Mutating a nanobody against Shigella flexneri HycA

The starting design was a 119-residue nanobody (VHH) that sat with CDR2 and CDR3 against a helix of HycA, the formate hydrogenlyase regulatory protein of Shigella flexneri. All structures and binding outcomes here were predicted by computer, and none was measured in an assay.

Target sequence: MTIWEISEKADYIAQRHRRLQDQWHIYCNSLVQGITLSKARLHHAMSCAPDKELCFVLFEHFRIYVTLADGFNSHTIEYYVETKDGEDKQRIAQAQLSIDGMIDGKVNIRDREQVLEHYLEKIAGVYDSLYTAIENNVPVNLSQLVKGQSPAA

Starting nanobody: EVQLVESGGGLVQPGGSLTLSCAASGFTISDYIMAWYRQAPGKKRELVAGIFDDGITFYMDSVKGRFTISRDNAKNSVYLQMNSLRAEDTAVYYCAADVFVFRSGADYWGQGTLVTVSS

Predicted complex (target, then binder):
Amino acid sequence: MTIWEISEKADYIAQRHRRLQDQWHIYCNSLVQGITLSKARLHHAMSCAPDKELCFVLFEHFRIYVTLADGFNSHTIEYYVETKDGEDKQRIAQAQLSIDGMIDGKVNIRDREQVLEHYLEKIAGVYDSLYTAIENNVPVNLSQLVKGQSPAA
Amino acid sequence: EVQLVESGGGLVQPGGSLTLSCAASGFTISDYIMAWYRQAPGKKRELVAGIFDDGITFYMDSVKGRFTISRDNAKNSVYLQMNSLRAEDTAVYYCAADVFVFRSGADYWGQGTLVTVSS
Repeated sequence: MTIWEISEKADYIAQRHRRLQDQWHIYCNSLVQGITLSKARLHHAMSCAPDKELCFVLFEHFRIYVTLADGFNSHTIEYYVETKDGEDKQRIAQAQLSIDGMIDGKVNIRDREQVLEHYLEKIAGVYDSLYTAIENNVPVNLSQLVKGQSPAA
Repeated sequence: EVQLVESGGGLVQPGGSLTLSCAASGFTISDYIMAWYRQAPGKKRELVAGIFDDGITFYMDSVKGRFTISRDNAKNSVYLQMNSLRAEDTAVYYCAADVFVFRSGADYWGQGTLVTVSS
């Protein structure tokens, strides 16, 4: 393999990595814009913006985190909720981000209304659980939303 | 030659107000998300507020309703109006420019302006 062949491969790798990171960042911009522009009363506010994830606060009490999963070439967006029982984060949903800027093969990351709708579908269970608990006057339990986690007791 | 220069920091009493300014030179802010960050002693730098190139604003929960970000593309400047200041707002405030809402690193940063809220 010549230095020029190595250089071409290195440049391709760098371009693909940058492109994927750009798609992730565009998705994040669209989601923040979608939440901000929505006239629906979602009670959903931005809490923090660490290097690799968005953090939102619901009802001044619960946190939703949105992150691109670890790994150099990961295409997986993960959605977490912070549960009350001392756990930092629990994954409640996932989505796939294509290099061409599509979420789950159907949502364009630049369409902030569709991005918001898709996000709300991913976290809808949080609102359902809170609504049910409040209506029935019982303690909130978000642990039932955790994907891939069995109730160990 | 690319610079963001913050000004307007100072000492203020709790409940008081300050306006921070950020003047950009060497580039045009019109294509950027402009943001204010702050760093309190012993803490990590945190996002405070941002404004997209089309004027859509967003705020961290801790400052929403008290702080207002604005931009004046004709003056190549960004402002942060801070009202109802609290002791926990004491920090060095940084202006930043980026094409994305959050970052592993901003394209451009200012040197910071100190805000002290003293009881």

Numbering is sequential along each chain, with no antibody scheme. In CDR2, binder F52, I56 and F58 covered target N29, V32, Q33, T36, L37 and M46, while binder D54 formed a salt bridge with target R112. Framework M60 and D61 rested on target A45 through C48. In CDR3, F100 lay against target D22 and H25, V101 against target C28, N29 and V32, and F102 against target W24, H25, C28, K52 and L54. Binder V99 and V101 made backbone hydrogen bonds to target N29.

In trial 1, our model estimated that I33T/F102N/S104N greatly diminished binding. Binder I33 and S104 had only grazed the target, whereas F102 had covered a broad patch, and the mutant could not be placed reliably. Trading that ring for a small polar amide was the likeliest cause, though it was not tested alone.

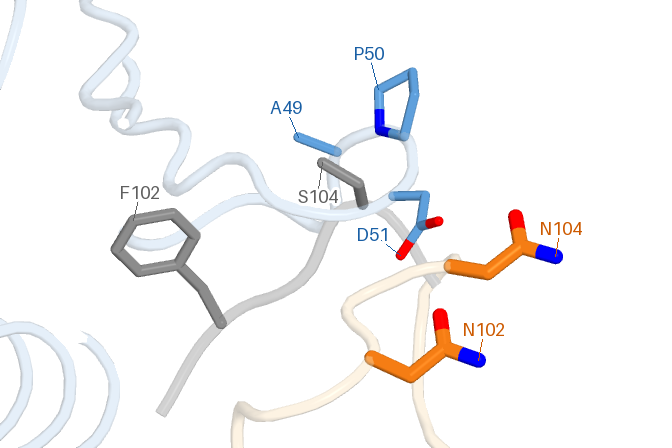
F102N/S104N near target A49, P50 and D51, with the old binder laid onto the new pose, old side chains gray, new ones orange and target residues blue. The close-ups each come from a single predicted structure, whose polar contacts are dashed; the text goes by what most predictions agree on, which may be fewer bonds.

With V99H in trial 2, predicted association seemed to hold, and the parent sequence stayed. The hydrogen bond to target N29 survived, as suited a bond made through the backbone. Binder F100 and F102 gained contacts along the helix while F58, M60 and D61 lost some, perhaps an even trade.

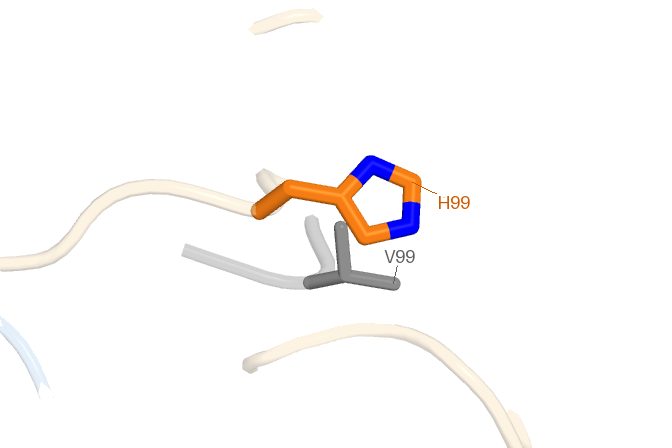
V99H, with no target residue close enough to draw.

The F58V/F100Y/S104T variant of trial 3 was dropped, with far worse predicted binding. No dependable complex emerged. Valine may have been too short to replace the ring lying on target V32 and M46, but the mutations could not be separated.

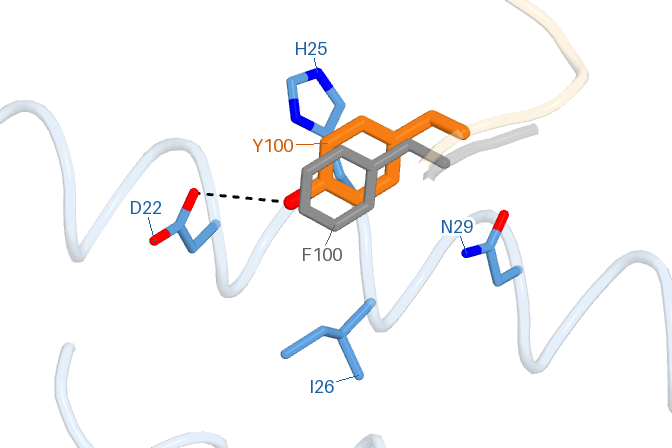
F100Y near target D22, H25, I26 and N29.

In trial 4, the computed outcome for T57Y/V101E/F102H against the parent sequence was a large loss. The nanobody's position became uncertain. Glutamate put a charge where valine had met target C28 and V32, and histidine made the neighboring position more polar, so both plausibly weakened hydrophobic packing.

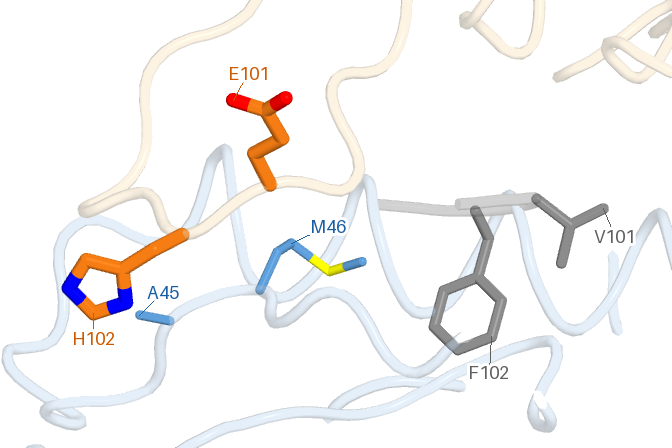
V101E/F102H near target A45 and M46, with the old binder laid onto the new pose.

For trial 5, the model estimated that F58L/V99R/F100L sharply reduced binding. There was no trustworthy structure to inspect. Leucine kept positions 58 and 100 hydrophobic, so flat rings may have mattered against target V32, M46 and H25, although the arginine arrived with them.

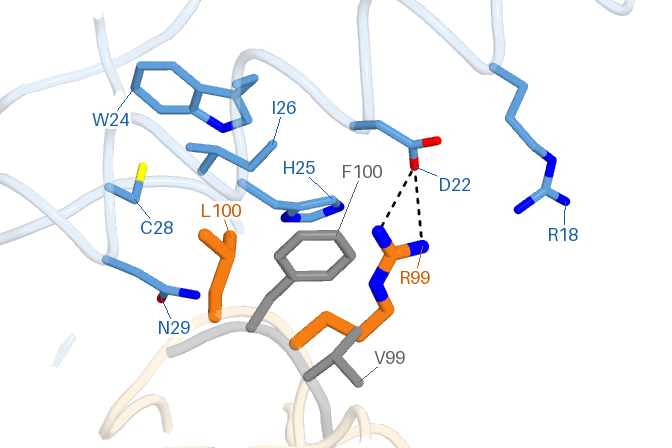
V99R/F100L near target R18, D22, W24, H25, I26, C28 and N29.

With Y59W/V101F/F102D in trial 6, modelled association seemed to deteriorate severely. Binder Y59 had only brushed target M46, so the lack of a settled pose more likely reflected extra bulk at 101 or a carboxylate facing target W24 and L54.

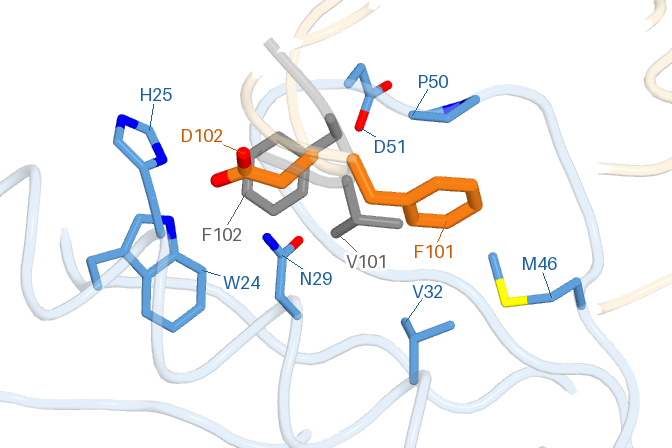
V101F/F102D near target W24, H25, N29, V32, M46, P50 and D51.

The F58W variant of trial 7 was discarded, as it was predicted to bind far worse. Phenylalanine had fitted against target V32 and M46, and this change alone left no reliable docking. The larger indole probably did not fit that space.

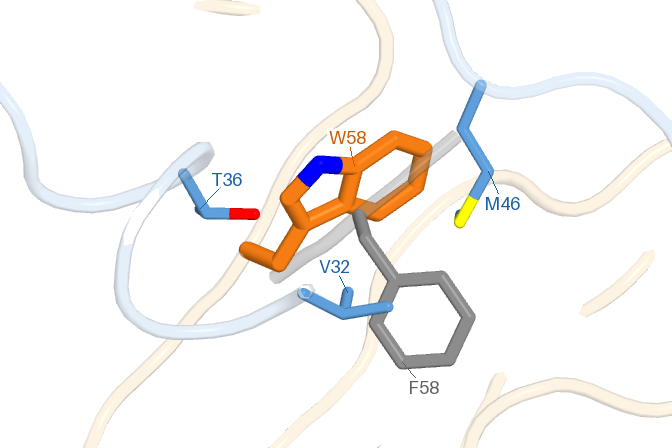
F58W near target V32, T36 and M46.

In trial 8, the predicted result for F100G relative to the parent sequence was a large loss. Glycine removed the ring that had lain on target D22 and H25, and no convincing complex remained. It may also have loosened CDR3, making the bound shape costlier to adopt.

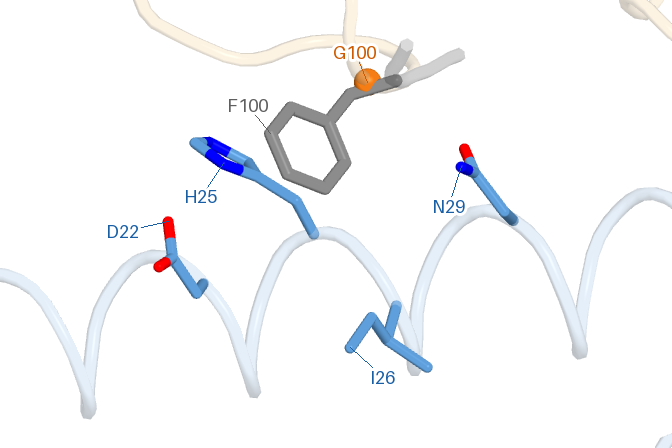
F100G near target D22, H25, I26 and N29.

In trial 9, our model estimated that F52Q/Y59L/V99N weakened binding greatly. The new contacts could not be assigned. Binder F52 had spanned target N29, V32 and Q33, so its loss was my main suspect, since Y59 made little contact and V99 bonded through its backbone.

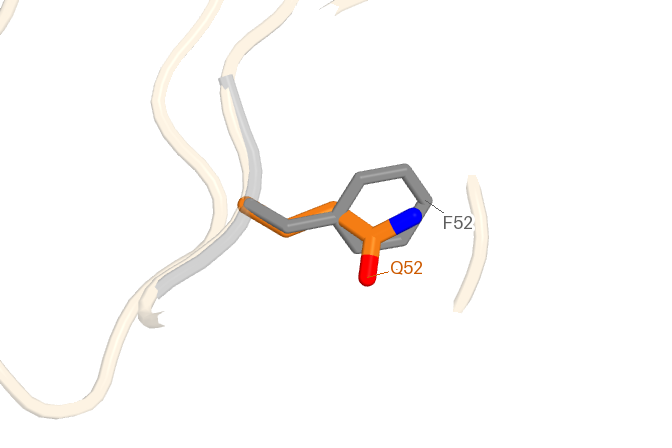
F52Q, with the old binder laid onto the new pose and no target residue close enough to draw.

With V99R/F100Y/F102M in trial 10, predicted association seemed to improve, and this became the parent sequence. Binder R99 kept the backbone bond to target N29, and Y100 stayed on target H25. Binder M102 touched target W24, C28 and the stretch from P50 to L54, adding a backbone hydrogen bond to H25. Flexible, hydrophobic methionine may have followed that surface better than a rigid ring.

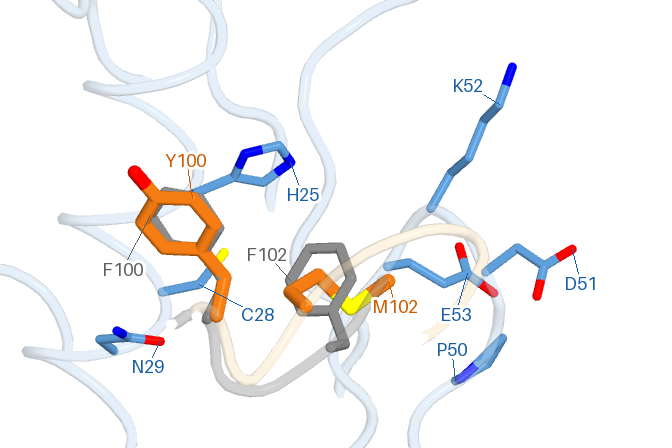
F100Y/F102M near target H25, C28, N29, P50, D51, K52 and E53.

The F52G/Y100H/V101T variant of trial 11 was dropped for much poorer computed binding. It found no well-defined position on HycA. One ring on the helix was removed, another became smaller, and the valine facing target C28 and V32 turned polar, any of which could have hurt.

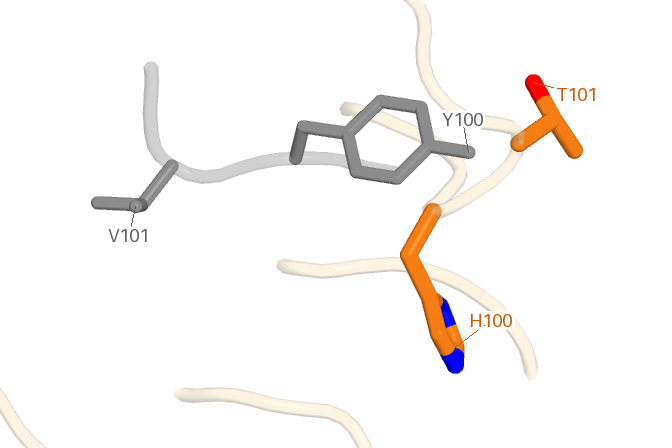
Y100H/V101T, with the old binder laid onto the new pose and no target residue close enough to draw.

In trial 12, the modelled outcome for T57Y/Y100V/S104H against the parent sequence was a heavy loss. Its placement was unreliable. Valine probably could not cover target H25 as tyrosine had, and the larger residues at 57 and 104 may have crowded light contacts with target T36 and D51.

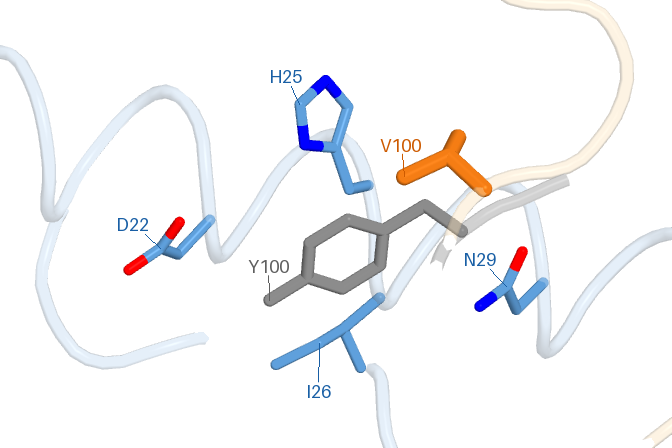
Y100V near target D22, H25, I26 and N29.

For trial 13, our model estimated that I33V/D54N/T57A boosted binding, and all three were carried forward. Binder position 54 exchanged its salt bridge with target R112 for a hydrogen bond to target Q33. Binder V33 made no steady contact, A57 still skimmed target T36, and M102 lost its backbone bond to target H25. Exposed salt bridges often contribute little once desolvation is paid for, so a neutral amide may have suited this spot, but no variant isolated it.

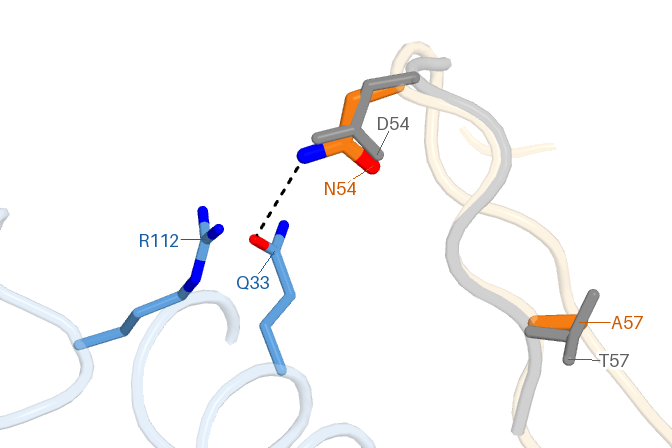
D54N/T57A near target Q33 and R112.

With Y100N in trial 14, computed association seemed to deteriorate badly. Asparagine still touched target H25 and even hydrogen bonded to it, but the nanobody shifted. Despite some new packing elsewhere, binder N54 lost target Q33, and binder I56 lost target T36 and L37. The ring had apparently helped to orient the whole interface.

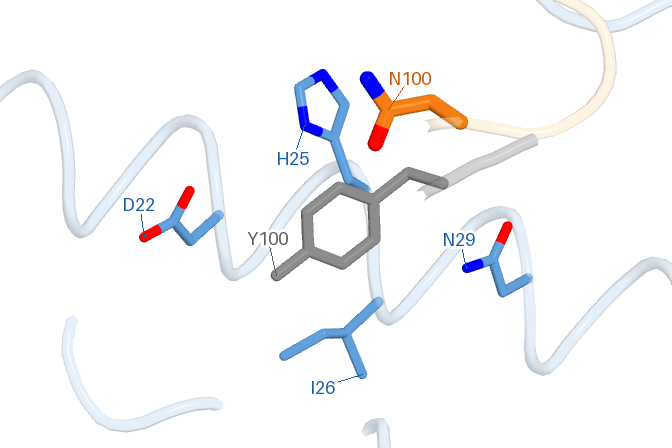
Y100N near target D22, H25, I26 and N29.

The N54L/R99N/V101Y variant of trial 15 was rejected, with binding expected to be far weaker. No credible pose was found. Leucine could not offer the amide's hydrogen bond to target Q33, and tyrosine was much bulkier than the valine beside target C28 and N29, so both may have contributed.

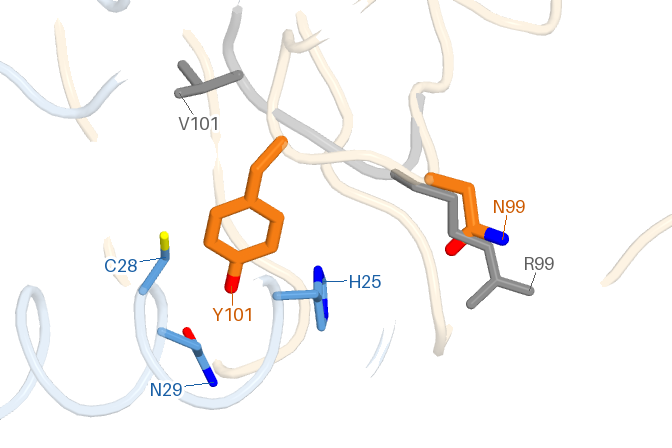
R99N/V101Y near target H25, C28 and N29, with the old binder laid onto the new pose.

In trial 16, the predicted outcome for I56A/M102F/S104T, compared with the parent sequence, was a large loss. Binder A56 kept target L37 but no longer reached Q33 or T36, while binder T104 gave up the serine's packing on target D51. Binder F102 touched a broad patch, yet V101 stopped packing against target C28 and N29. Wider contact at one position apparently did not repay the losses along the helix.

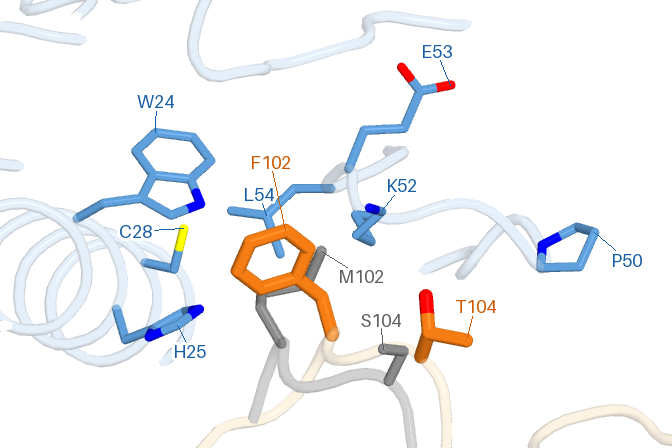
M102F/S104T near target W24, H25, C28, P50, K52, E53 and L54.

In trial 17, the model estimated that V101Y diminished binding. The backbone bond to target N29 remained, but the side chain left target C28 and N29 for V32, M46 and L54. Binder R99 also came near the like charge of target R18. Compact valine probably sat against the helix with less disturbance to the loop.

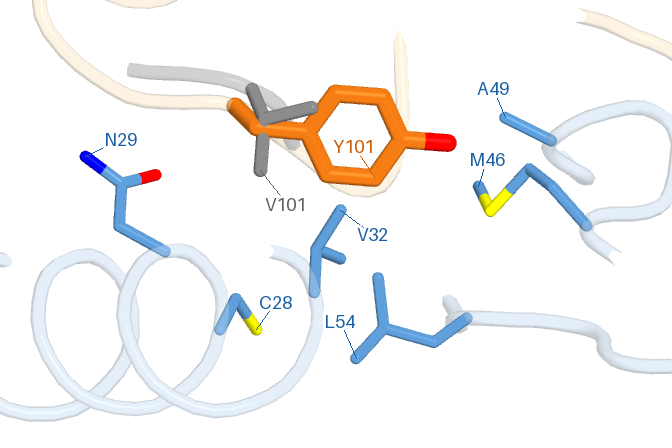
V101Y near target C28, N29, V32, M46, A49 and L54.

With G105P in trial 18, predicted association seemed to improve, and the mutation joined the parent sequence. Neither residue touched the target consistently, so contacts did not explain the gain. Proline restricts the backbone and may have held CDR3 nearer its bound shape.

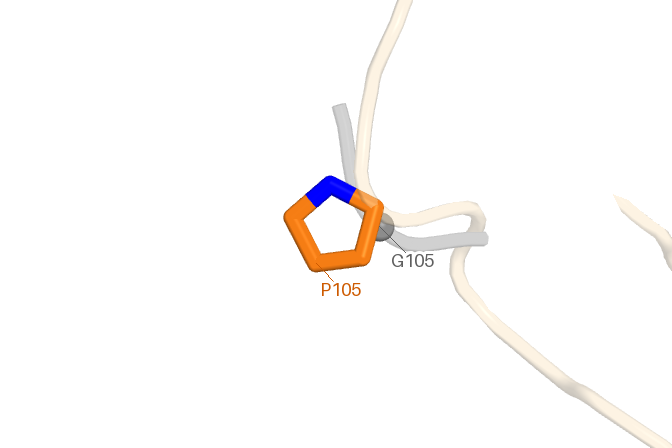
G105P, with no target residue close enough to draw.

The M102F variant of trial 19 was dropped because it was predicted to bind worse. Methionine had reached target C28, E53 and L54, whereas phenylalanine lay on target M46 and L54. Binder Y100 picked up target I26, which evidently did not compensate. This reversal suggested that methionine had contributed to the gain in trial 10.

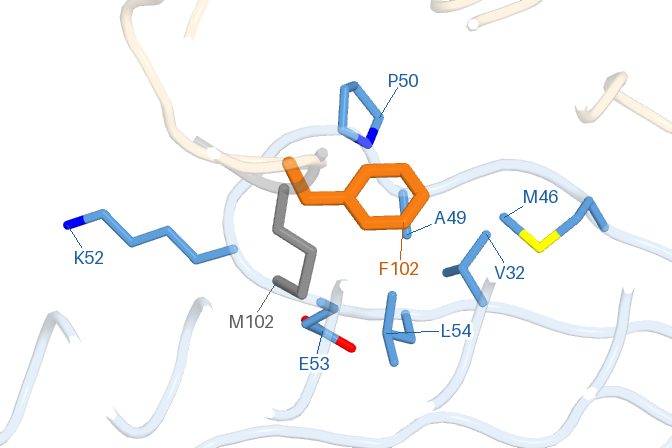
M102F near target V32, M46, A49, P50, K52, E53 and L54.

The best design was the one from trial 18, carrying I33V/D54N/T57A/V99R/F100Y/F102M/G105P. It was predicted to bind far better than the start, with a confidently modelled interface.

Final nanobody: EVQLVESGGGLVQPGGSLTLSCAASGFTISDYVMAWYRQAPGKKRELVAGIFDNGIAFYMDSVKGRFTISRDNAKNSVYLQMNSLRAEDTAVYYCAADRYVMRSPADYWGQGTLVTVSS

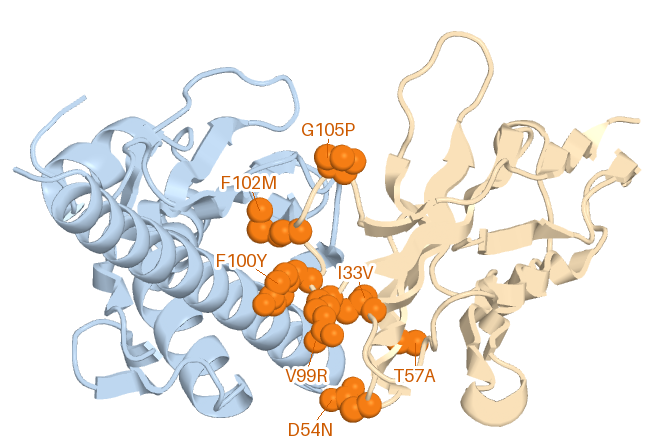
The whole final complex, with the target pale blue, the binder pale orange and side chains that differ from the start as orange spheres.

Overall, the predictions favored a binder that covered the HycA helix from H25 to L37 with closely fitted, mostly hydrophobic side chains. Single mutations gave the firmest preferences: phenylalanine over tryptophan at binder 58 against target V32, an aromatic ring at 100 against target H25, compact valine at 101 against target C28 and N29, and flexible methionine at 102 toward target E53 and L54. Evidence for binder F52, I56 and a neutral amide at 54, all meeting target Q33, came only from combined mutations. Binder position 99 accepted several side chains while bonding to target N29 through its backbone, and proline was preferred to glycine at 105, just outside the interface.

The changes to avoid, by these predictions, were removing the ring at binder 100, putting larger aromatics at 58 or 101 and, less certainly, making 101 or 102 polar or charged or trimming 52 and 56.